Side-chain replacements in a minibinder against an actinomycete FHA domain protein

The target is a protein from Actinomycetota that contains a forkhead-associated (FHA) domain, a fold known for recognizing phosphothreonine peptides through its loops. The site lies mostly on loops, and the binder is a 76-residue miniprotein.

Target sequence: MRCRRCGHENAPGANYCSSCGAALVGIDDTTVALAAIEDRQELEAELGNLLTELPAGMGMLVVRRGPNAGSTYVLDADTTTVGRHPDSDLFLDDVTVSRRHAVIRRASPETYEIADVGSLNGTYVDHVRIESAPLQDMNEIQIGRFVLTFVLGSGSAAPASAANRDEGHT

Starting binder sequence: GNPPFDADTEVTIILKNGKVDYMKAKELLDIAEKLGVKSEEDAEKFKDYLVEEKGIKAERAENVALNVIDIIEALN

The two are predicted to dock like this:
Amino acid sequence: MRCRRCGHENAPGANYCSSCGAALVGIDDTTVALAAIEDRQELEAELGNLLTELPAGMGMLVVRRGPNAGSTYVLDADTTTVGRHPDSDLFLDDVTVSRRHAVIRRASPETYEIADVGSLNGTYVDHVRIESAPLQDMNEIQIGRFVLTFVLGSGSAAPASAANRDEGHT
Amino acid sequence: GNPPFDADTEVTIILKNGKVDYMKAKELLDIAEKLGVKSEEDAEKFKDYLVEEKGIKAERAENVALNVIDIIEALN
Repeated sequence: MRCRRCGHENAPGANYCSSCGAALVGIDDTTVALAAIEDRQELEAELGNLLTELPAGMGMLVVRRGPNAGSTYVLDADTTTVGRHPDSDLFLDDVTVSRRHAVIRRASPETYEIADVGSLNGTYVDHVRIESAPLQDMNEIQIGRFVLTFVLGSGSAAPASAANRDEGHT
Repeated sequence: GNPPFDADTEVTIILKNGKVDYMKAKELLDIAEKLGVKSEEDAEKFKDYLVEEKGIKAERAENVALNVIDIIEALN
């Protein structure tokens, strides 16, 4: 079975590509992109000022699953280490996270990439196992049992815009 | 849950020539067992083996060695 994402030939009956981790039976990229747009609007409502104050092109991670769900991490450094080692820039304290798991690089002021640095459980972007990949707005990152959403500031950097909603902010 | 990883999971490695390749987590654990790797004090010999015998780029070999040792220590 040939992977549509990377072209690797997989064993019959495989559910995921052994090379890139893509689902061998899945939805097309257009359907995923539309779902991500709707999810961003929902996330903007939940995060409020945190996302509206994010400069255009600056990245942020939002923890969606784990003991600290809802926590955010602004990616304002050129390199951000991710792992269970206490000296990691993003410290994910769970046995399913490798000590040195991944690195996020700011490739230019508005572009980011993530690389797995030898983890035992792999690094996944939108359910695809990666060695390295560019990060795009609303990508879902899985590192061990943690699930994070990568968001970019979209140019809505003006504070206290009319889109300020307080319903989920307690 | 336990175990903290799938032994059939492929760990990404980088060869000295820069090519990306993979090793199963089980293979790495088997190597560590054969070398007598038990803790972080054994990290240098494990890294050196991965560099010399598997042709893995040194920085990646160090990371992988430490990550495997971390699991070994958790299992012991």

One side of the site is basic, with target Arg84, Arg99 and Arg100 near Val95, Thr96 and Ser98. Beside it, a stretch from Asp116 to Asn121 offers backbone groups and the hydrophobic Leu120, with Arg129 and Glu131 further along. The starting binder lays its third helix against the basic patch and this stretch, while its N-terminal loop and first strand reach Asn121, Arg129 and Glu131.

Nothing here has been assayed: the structures and all effects on binding are a model's predictions. Each trial modifies the baseline, meaning the best design up to that point.

The sequence containing Glu62→Pro is predicted to bind far more loosely. Glu62, in the binder's third helix, forms a salt bridge with target Arg100, whereas the proline variant cannot be placed reliably on the target. Proline removes both the charge and a backbone NH, so the cause could be the lost ion pair, a distorted helix, or both. The baseline stays.

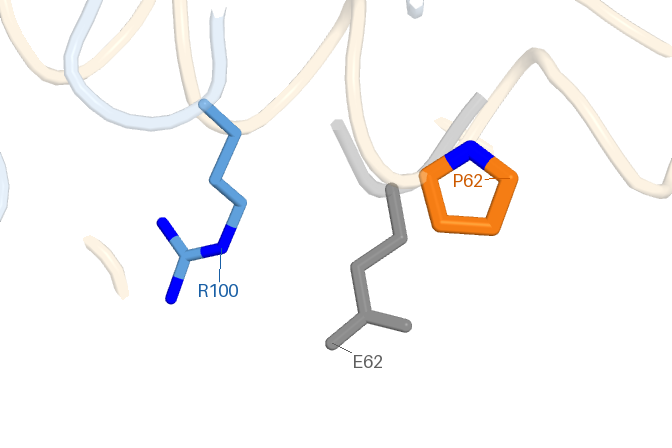
Glu62→Pro beside target Arg100, with the old side chain gray, the new one orange and target residues blue, as in the other close-ups. Dashes in these pictures mark polar contacts in a single prediction; some don't hold up in repeat predictions, and the text doesn't count them.

With Arg60→Leu, computed binding is about level with the baseline. Arg60, on the same helix, hydrogen-bonds to the backbone of target Asp116 and Val117, lies against Val117 and Gly118, and pairs with Glu131. Leucine keeps only the Val117 contact. The polar interactions apparently bring little net gain, perhaps because they barely repay the cost of desolvating an arginine. Arg60 is retained.

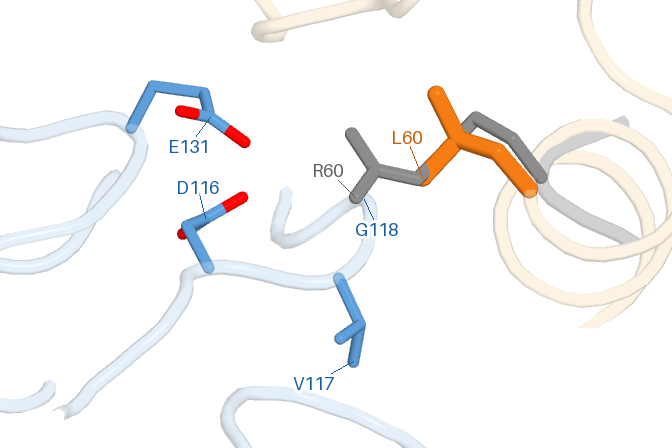
Arg60→Leu with target Asp116, Val117, Gly118 and Glu131.

Evaluating Ile71→Ala shows that it helps predicted binding. Ile71, further along the third helix, rests against target Leu120, which alanine only grazes. Less contact does not obviously explain a gain, but the smaller residue may let the helix settle more comfortably, and alanine also favors helical structure. Ala71 enters the baseline.

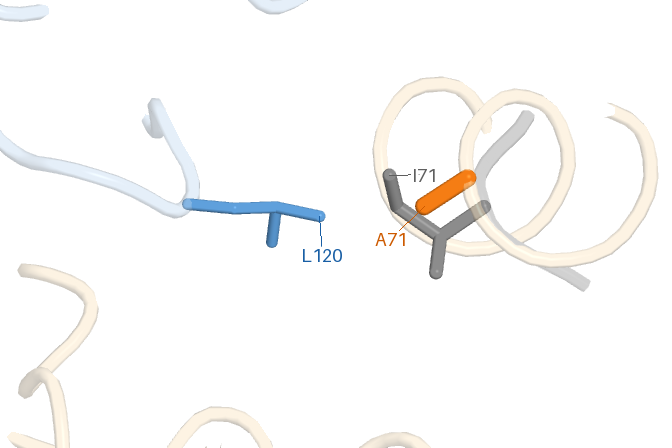
Ile71→Ala next to target Leu120.

The design carrying Val68→Ile/Ala71→Leu is expected to bind much more weakly. Both helix positions go from brushing target Leu120 to pressing against it, while binder Val64 loses its contact with Gly118. Together with the previous trial, this suggests that bulk here props the helix away from the target loop, although the two replacements cannot be judged separately. Neither is kept.

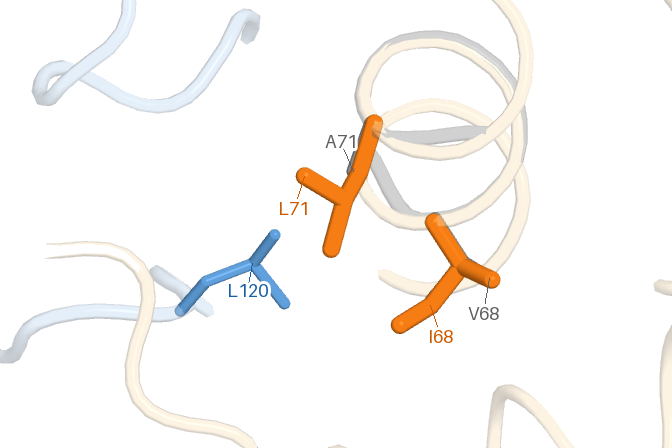
Val68→Ile/Ala71→Leu around target Leu120, with the old binder superimposed on the new pose.

For Glu10→Val, the prediction is essentially no change from the baseline. This residue, in the binder's first strand, hydrogen-bonds to target Arg129 through its backbone, and valine does the same. The acidic side chain therefore seems dispensable, even with an arginine so close. Glu10 stays.

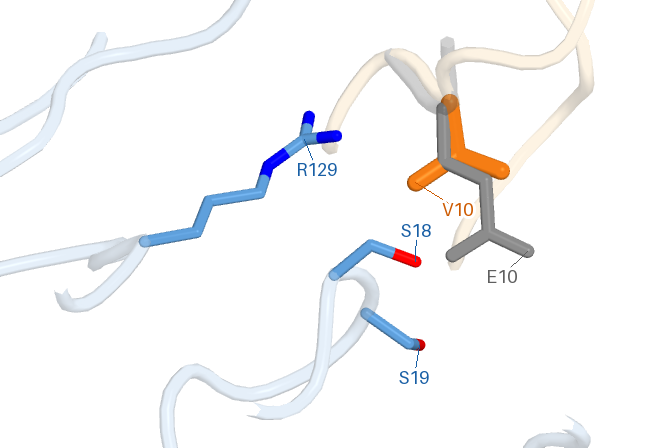
Glu10→Val with target Ser18, Ser19 and Arg129, the old binder superimposed on the new pose.

Modelling Phe5→Gly indicates that it hurts binding. Phe5, in the binder's N-terminal loop, lies against target Leu120; glycine gives that up and only skims Asn121. Binder Pro4 also loses its backbone hydrogen bond to Asn121. The ring probably both covers the leucine and steadies a loop that glycine would make more flexible. The baseline is unchanged.

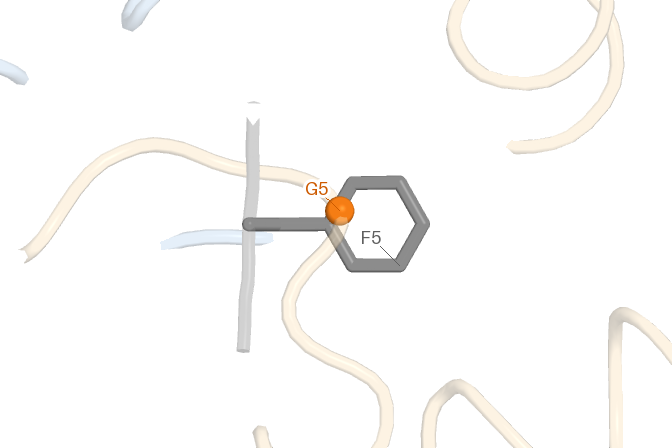
Phe5→Gly with the old binder superimposed on the new pose and no target residue near enough to draw.

The sequence with Glu10→Asp/Asp70→Glu is predicted to bind more loosely. Asp10 preserves the backbone hydrogen bond to target Arg129. On the third helix, Glu70 keeps the aspartate's salt bridge to target Arg84 and contact with Arg99, and lies more fully against Arg84. Binder Thr9 also moves against Asn121. These contacts do not explain the decline, and the pair is dropped.

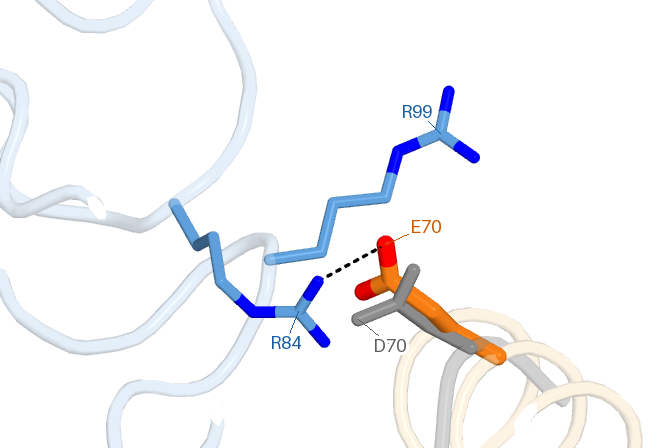
The Asp70→Glu replacement from this pair, with target Arg84 and Arg99.

Thr9→Ile comes out as a regression in computed binding. Thr9, in the loop just before the binder's first strand, makes only glancing contact with target Leu120, Asn121 and Arg129. Isoleucine fits closely against them, and binder Asp70 gains a salt bridge to Arg99. The likely difficulty is that a hydrocarbon side chain covers polar groups without offering them hydrogen bonds. It is not carried forward.

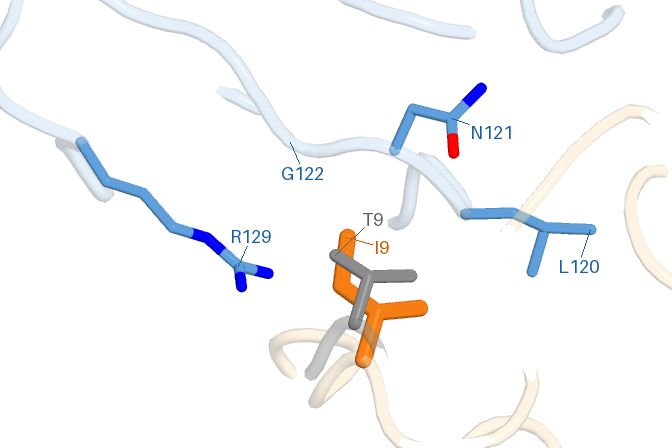
Thr9→Ile among target Leu120, Asn121, Gly122 and Arg129.

When Asn67→Gln is evaluated, predicted binding suffers. Asn67 projects from the third helix among target Ser98, Arg100 and Leu120, hydrogen-bonding to the backbone of Arg99, Arg100 and Gly118. With glutamine the binder adopts a different pose, in which this residue bonds to the backbone of target Glu46. Backbone partners have little freedom to adjust, so an extra methylene probably puts the amide out of register with the original site. Asn67 remains.

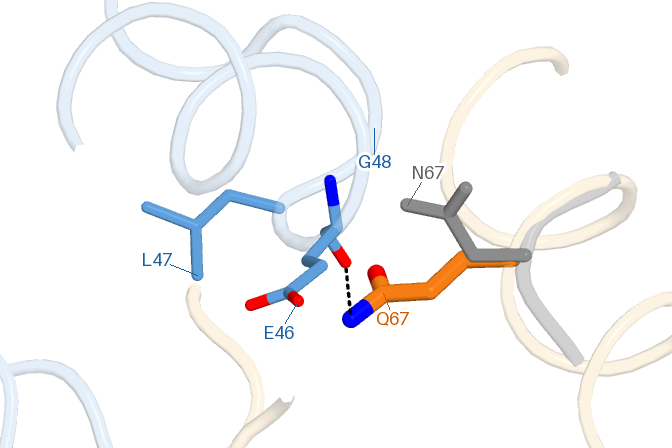
Asn67→Gln with target Glu46, Leu47 and Gly48, the old binder superimposed on the new pose.

The design containing Glu10→Asp alone is expected to bind about as tightly as the baseline. The backbone hydrogen bond to target Arg129 persists, and binder Thr9 again moves against Asn121. This points to Asp70→Glu as the liability in the earlier pair, at least alongside Asp10, perhaps because the longer acid fits less well by the arginines. The baseline keeps Glu10.

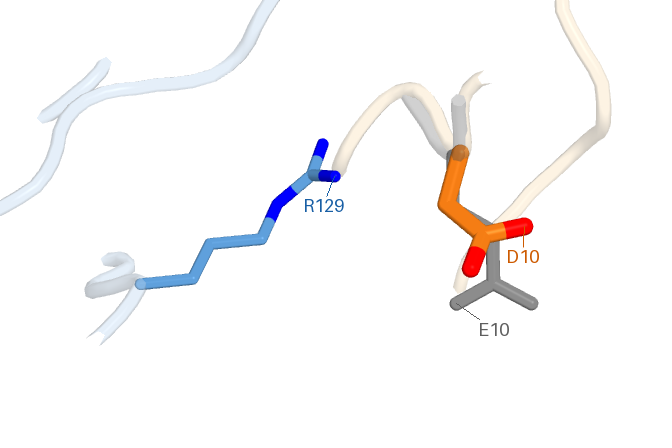
Glu10→Asp beside target Arg129.

Thr9→Asn registers as a predicted improvement on the baseline. Where threonine only grazes the target, asparagine hydrogen-bonds to the backbone of Leu120 and to Asn121. Set against the isoleucine result, this suggests that the spot rewards a side chain that can satisfy polar groups, which an amide does as both donor and acceptor. Asn9 is carried forward.

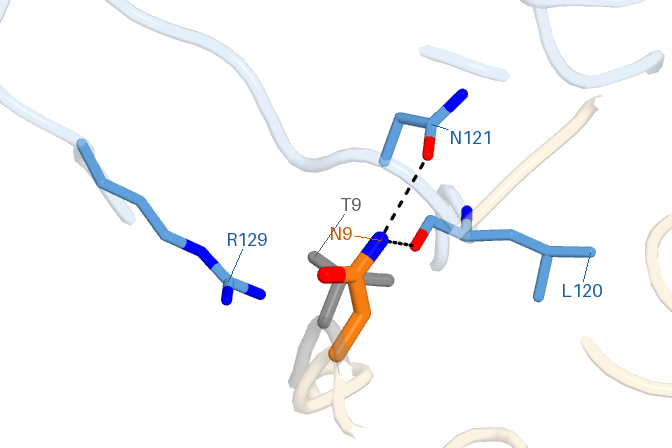
Thr9→Asn with target Leu120, Asn121 and Arg129.

Assessment of Phe5→Asp finds that it weakens modelled binding. The ring's contact with target Leu120 disappears, and aspartate finds no lasting partner. Binder Pro4 loses its backbone hydrogen bond to Asn121, and Asn9 loses its bond to the Leu120 backbone. As with glycine, the effects spread beyond the replaced residue, supporting the idea that Phe5 holds this loop in position. The phenylalanine stays.

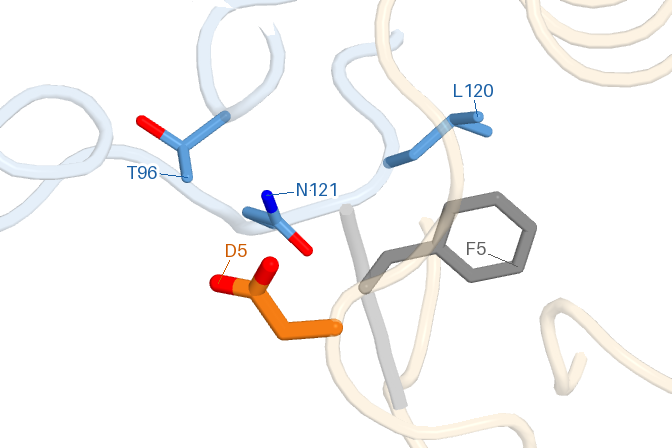
Phe5→Asp with target Thr96, Leu120 and Asn121.

The sequence bearing Asn63→Trp is predicted to bind far more weakly. Asn63, a turn before Asn67 on the third helix, lies against target Arg100 and hydrogen-bonds both to it and to the backbone of Val117. The tryptophan variant yields no dependable binding pose. An indole is probably too large for this space and cannot reproduce the amide's bonding, so the baseline stands.

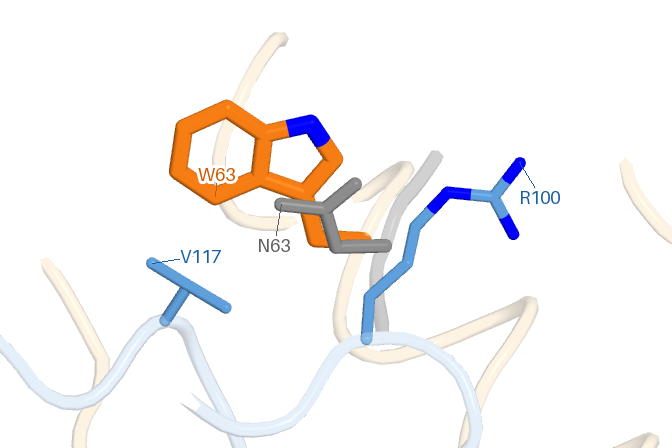
Asn63→Trp with target Arg100 and Val117.

With Ile13→Val, the computed result is no real change from the baseline. Neither residue makes persistent contact with the target from this position in the first strand. Both are β-branched and suit a strand, so losing a methyl group seems to matter little. Ile13 is left in place.

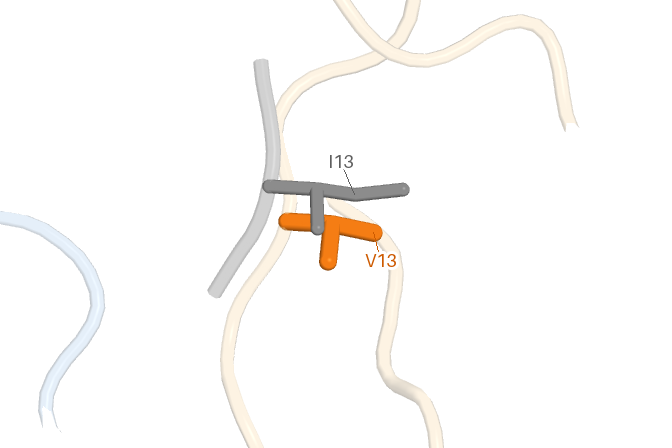
Ile13→Val, with no target residue close enough to be drawn.

Evaluation of Val11→Ile shows a benefit to predicted binding. In the baseline, this first-strand valine rests against target Leu120, and isoleucine extends the contact to Gly118 and Ser119. The added methyl group appears to fill space along the target loop while preserving the branching that strands favor. Ile11 joins the baseline.

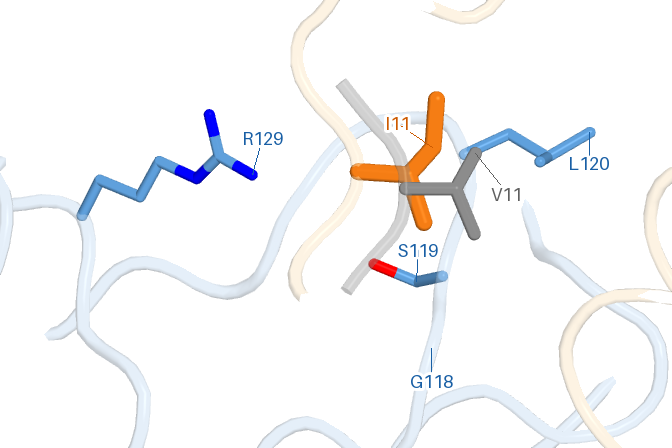
Val11→Ile with target Gly118, Ser119, Leu120 and Arg129.

The design with Glu10→Leu/Thr12→Gln is expected to bind much more loosely. Leu10 retains the backbone hydrogen bond to target Arg129. Gln12 stays against Glu131 but lacks the threonine's hydrogen bond to Arg129. Around target Glu131, binder Tyr22 gains a hydrogen bond and Arg60 loses its salt bridge. Since position 10 tolerates valine and aspartate, suspicion falls on Gln12, but neither replacement is tried alone. Both are discarded.

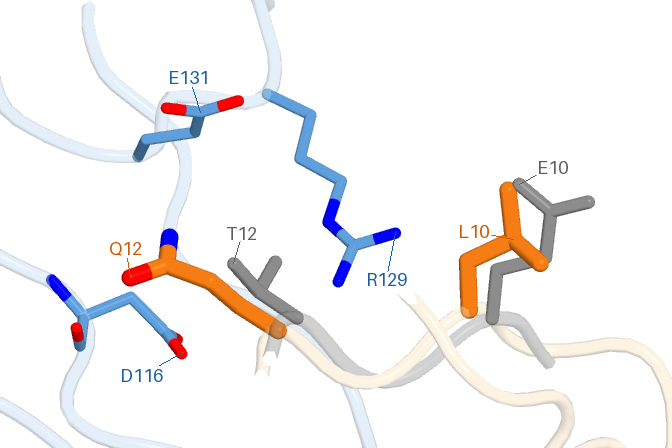
Glu10→Leu/Thr12→Gln with target Asp116, Arg129 and Glu131.

Asp6→Ser/Asp70→Leu falls behind the baseline in modelled binding. Asp6, in the N-terminal loop, just touches target Asn121, and serine makes no consistent contact. Leu70 lies against target Arg84 and Arg99 but cannot form the aspartate's salt bridge to Arg84. Elsewhere, target Glu131 gains a hydrogen bond from binder Thr12 and loses its ion pair with Arg60. Removing an acid from the basic patch is a plausible cause, though Ser6 may contribute. The pair is not kept.

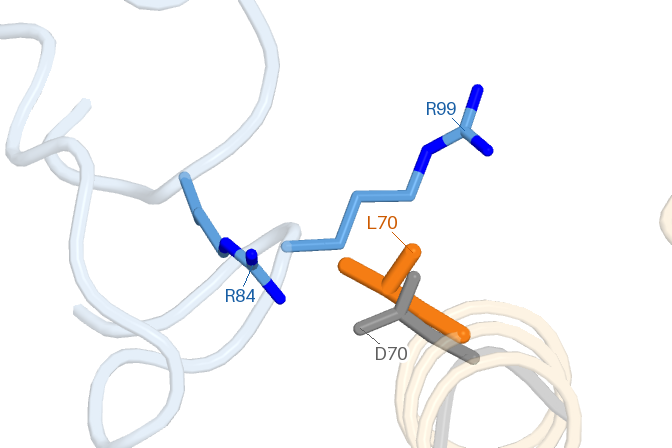
The Asp70→Leu replacement from this pair, with target Arg84 and Arg99.

On evaluation, Ala25→Leu/Ala74→Met helps predicted binding. Neither alanine has a stable contact with the target. Leu25, in the binder's first helix, now brushes target Leu120, while Met74, near the end of the third helix, reaches Val95. Binder Pro4 also gains contact with Thr96. The longer hydrophobic side chains plausibly extend the buried surface, though the gain cannot be assigned to either one. Both are carried forward.

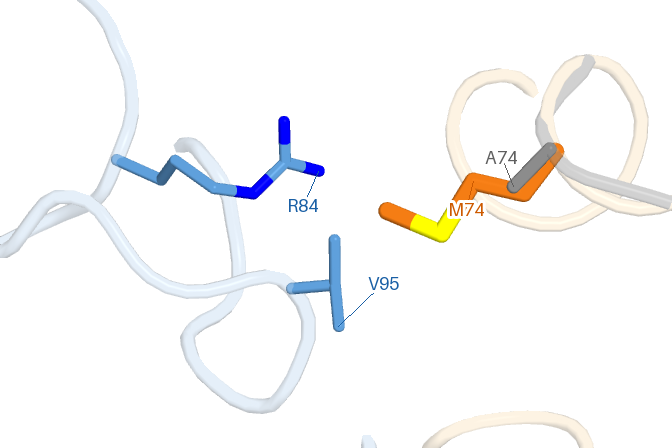
The Ala74→Met replacement from this pair, with target Arg84 and Val95.

The best design overall thus carries Thr9→Asn/Val11→Ile/Ala25→Leu/Ile71→Ala/Ala74→Met. It is predicted to bind far better than the starting design, and its interface is modelled with confidence.

Final binder sequence: GNPPFDADNEITIILKNGKVDYMKLKELLDIAEKLGVKSEEDAEKFKDYLVEEKGIKAERAENVALNVIDAIEMLN

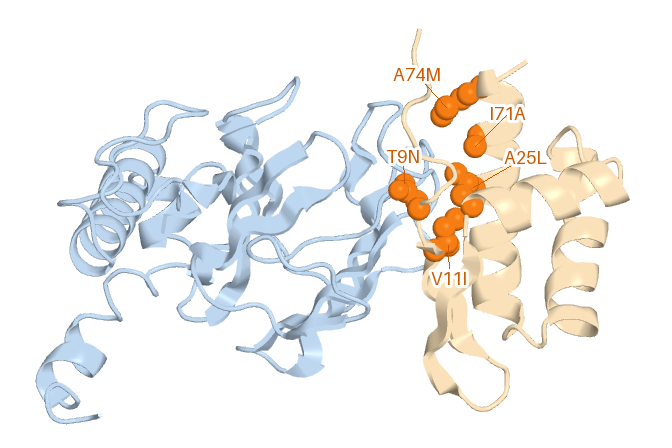
The whole final complex, with the target pale blue, the binder pale orange and the side chains that differ from the start as orange spheres.

For this target, the predictions favor short amides that hydrogen-bond to its loops. Binder Asn63 and Asn67 do this between target Arg99–Arg100 and Val117–Gly118, and Asn9 does it at Leu120–Asn121. The basic patch is best met with acids: binder Glu62 pairs with Arg100, Asp70 with Arg84, and Glu40, which is never varied, with Arg99.

Around target Leu120, the predictions favor hydrophobic side chains of carefully matched size, with phenylalanine at binder position 5, isoleucine at 11 and a small alanine at 71. Leu25 and Met74 are favored as a pair, the methionine reaching target Val95. Thr12 is worth preserving near target Arg129 and Glu131, whereas positions 10, 13 and 60 tolerate the single replacements tried.

The changes to avoid, on these predictions, are proline at binder position 62, larger side chains at 63 or 67, added bulk at 68 and 71 together, isoleucine at the polar position 9, and loss of the ring at 5. Lengthening or neutralizing Asp70 also looks unfavorable, although that evidence comes from paired replacements.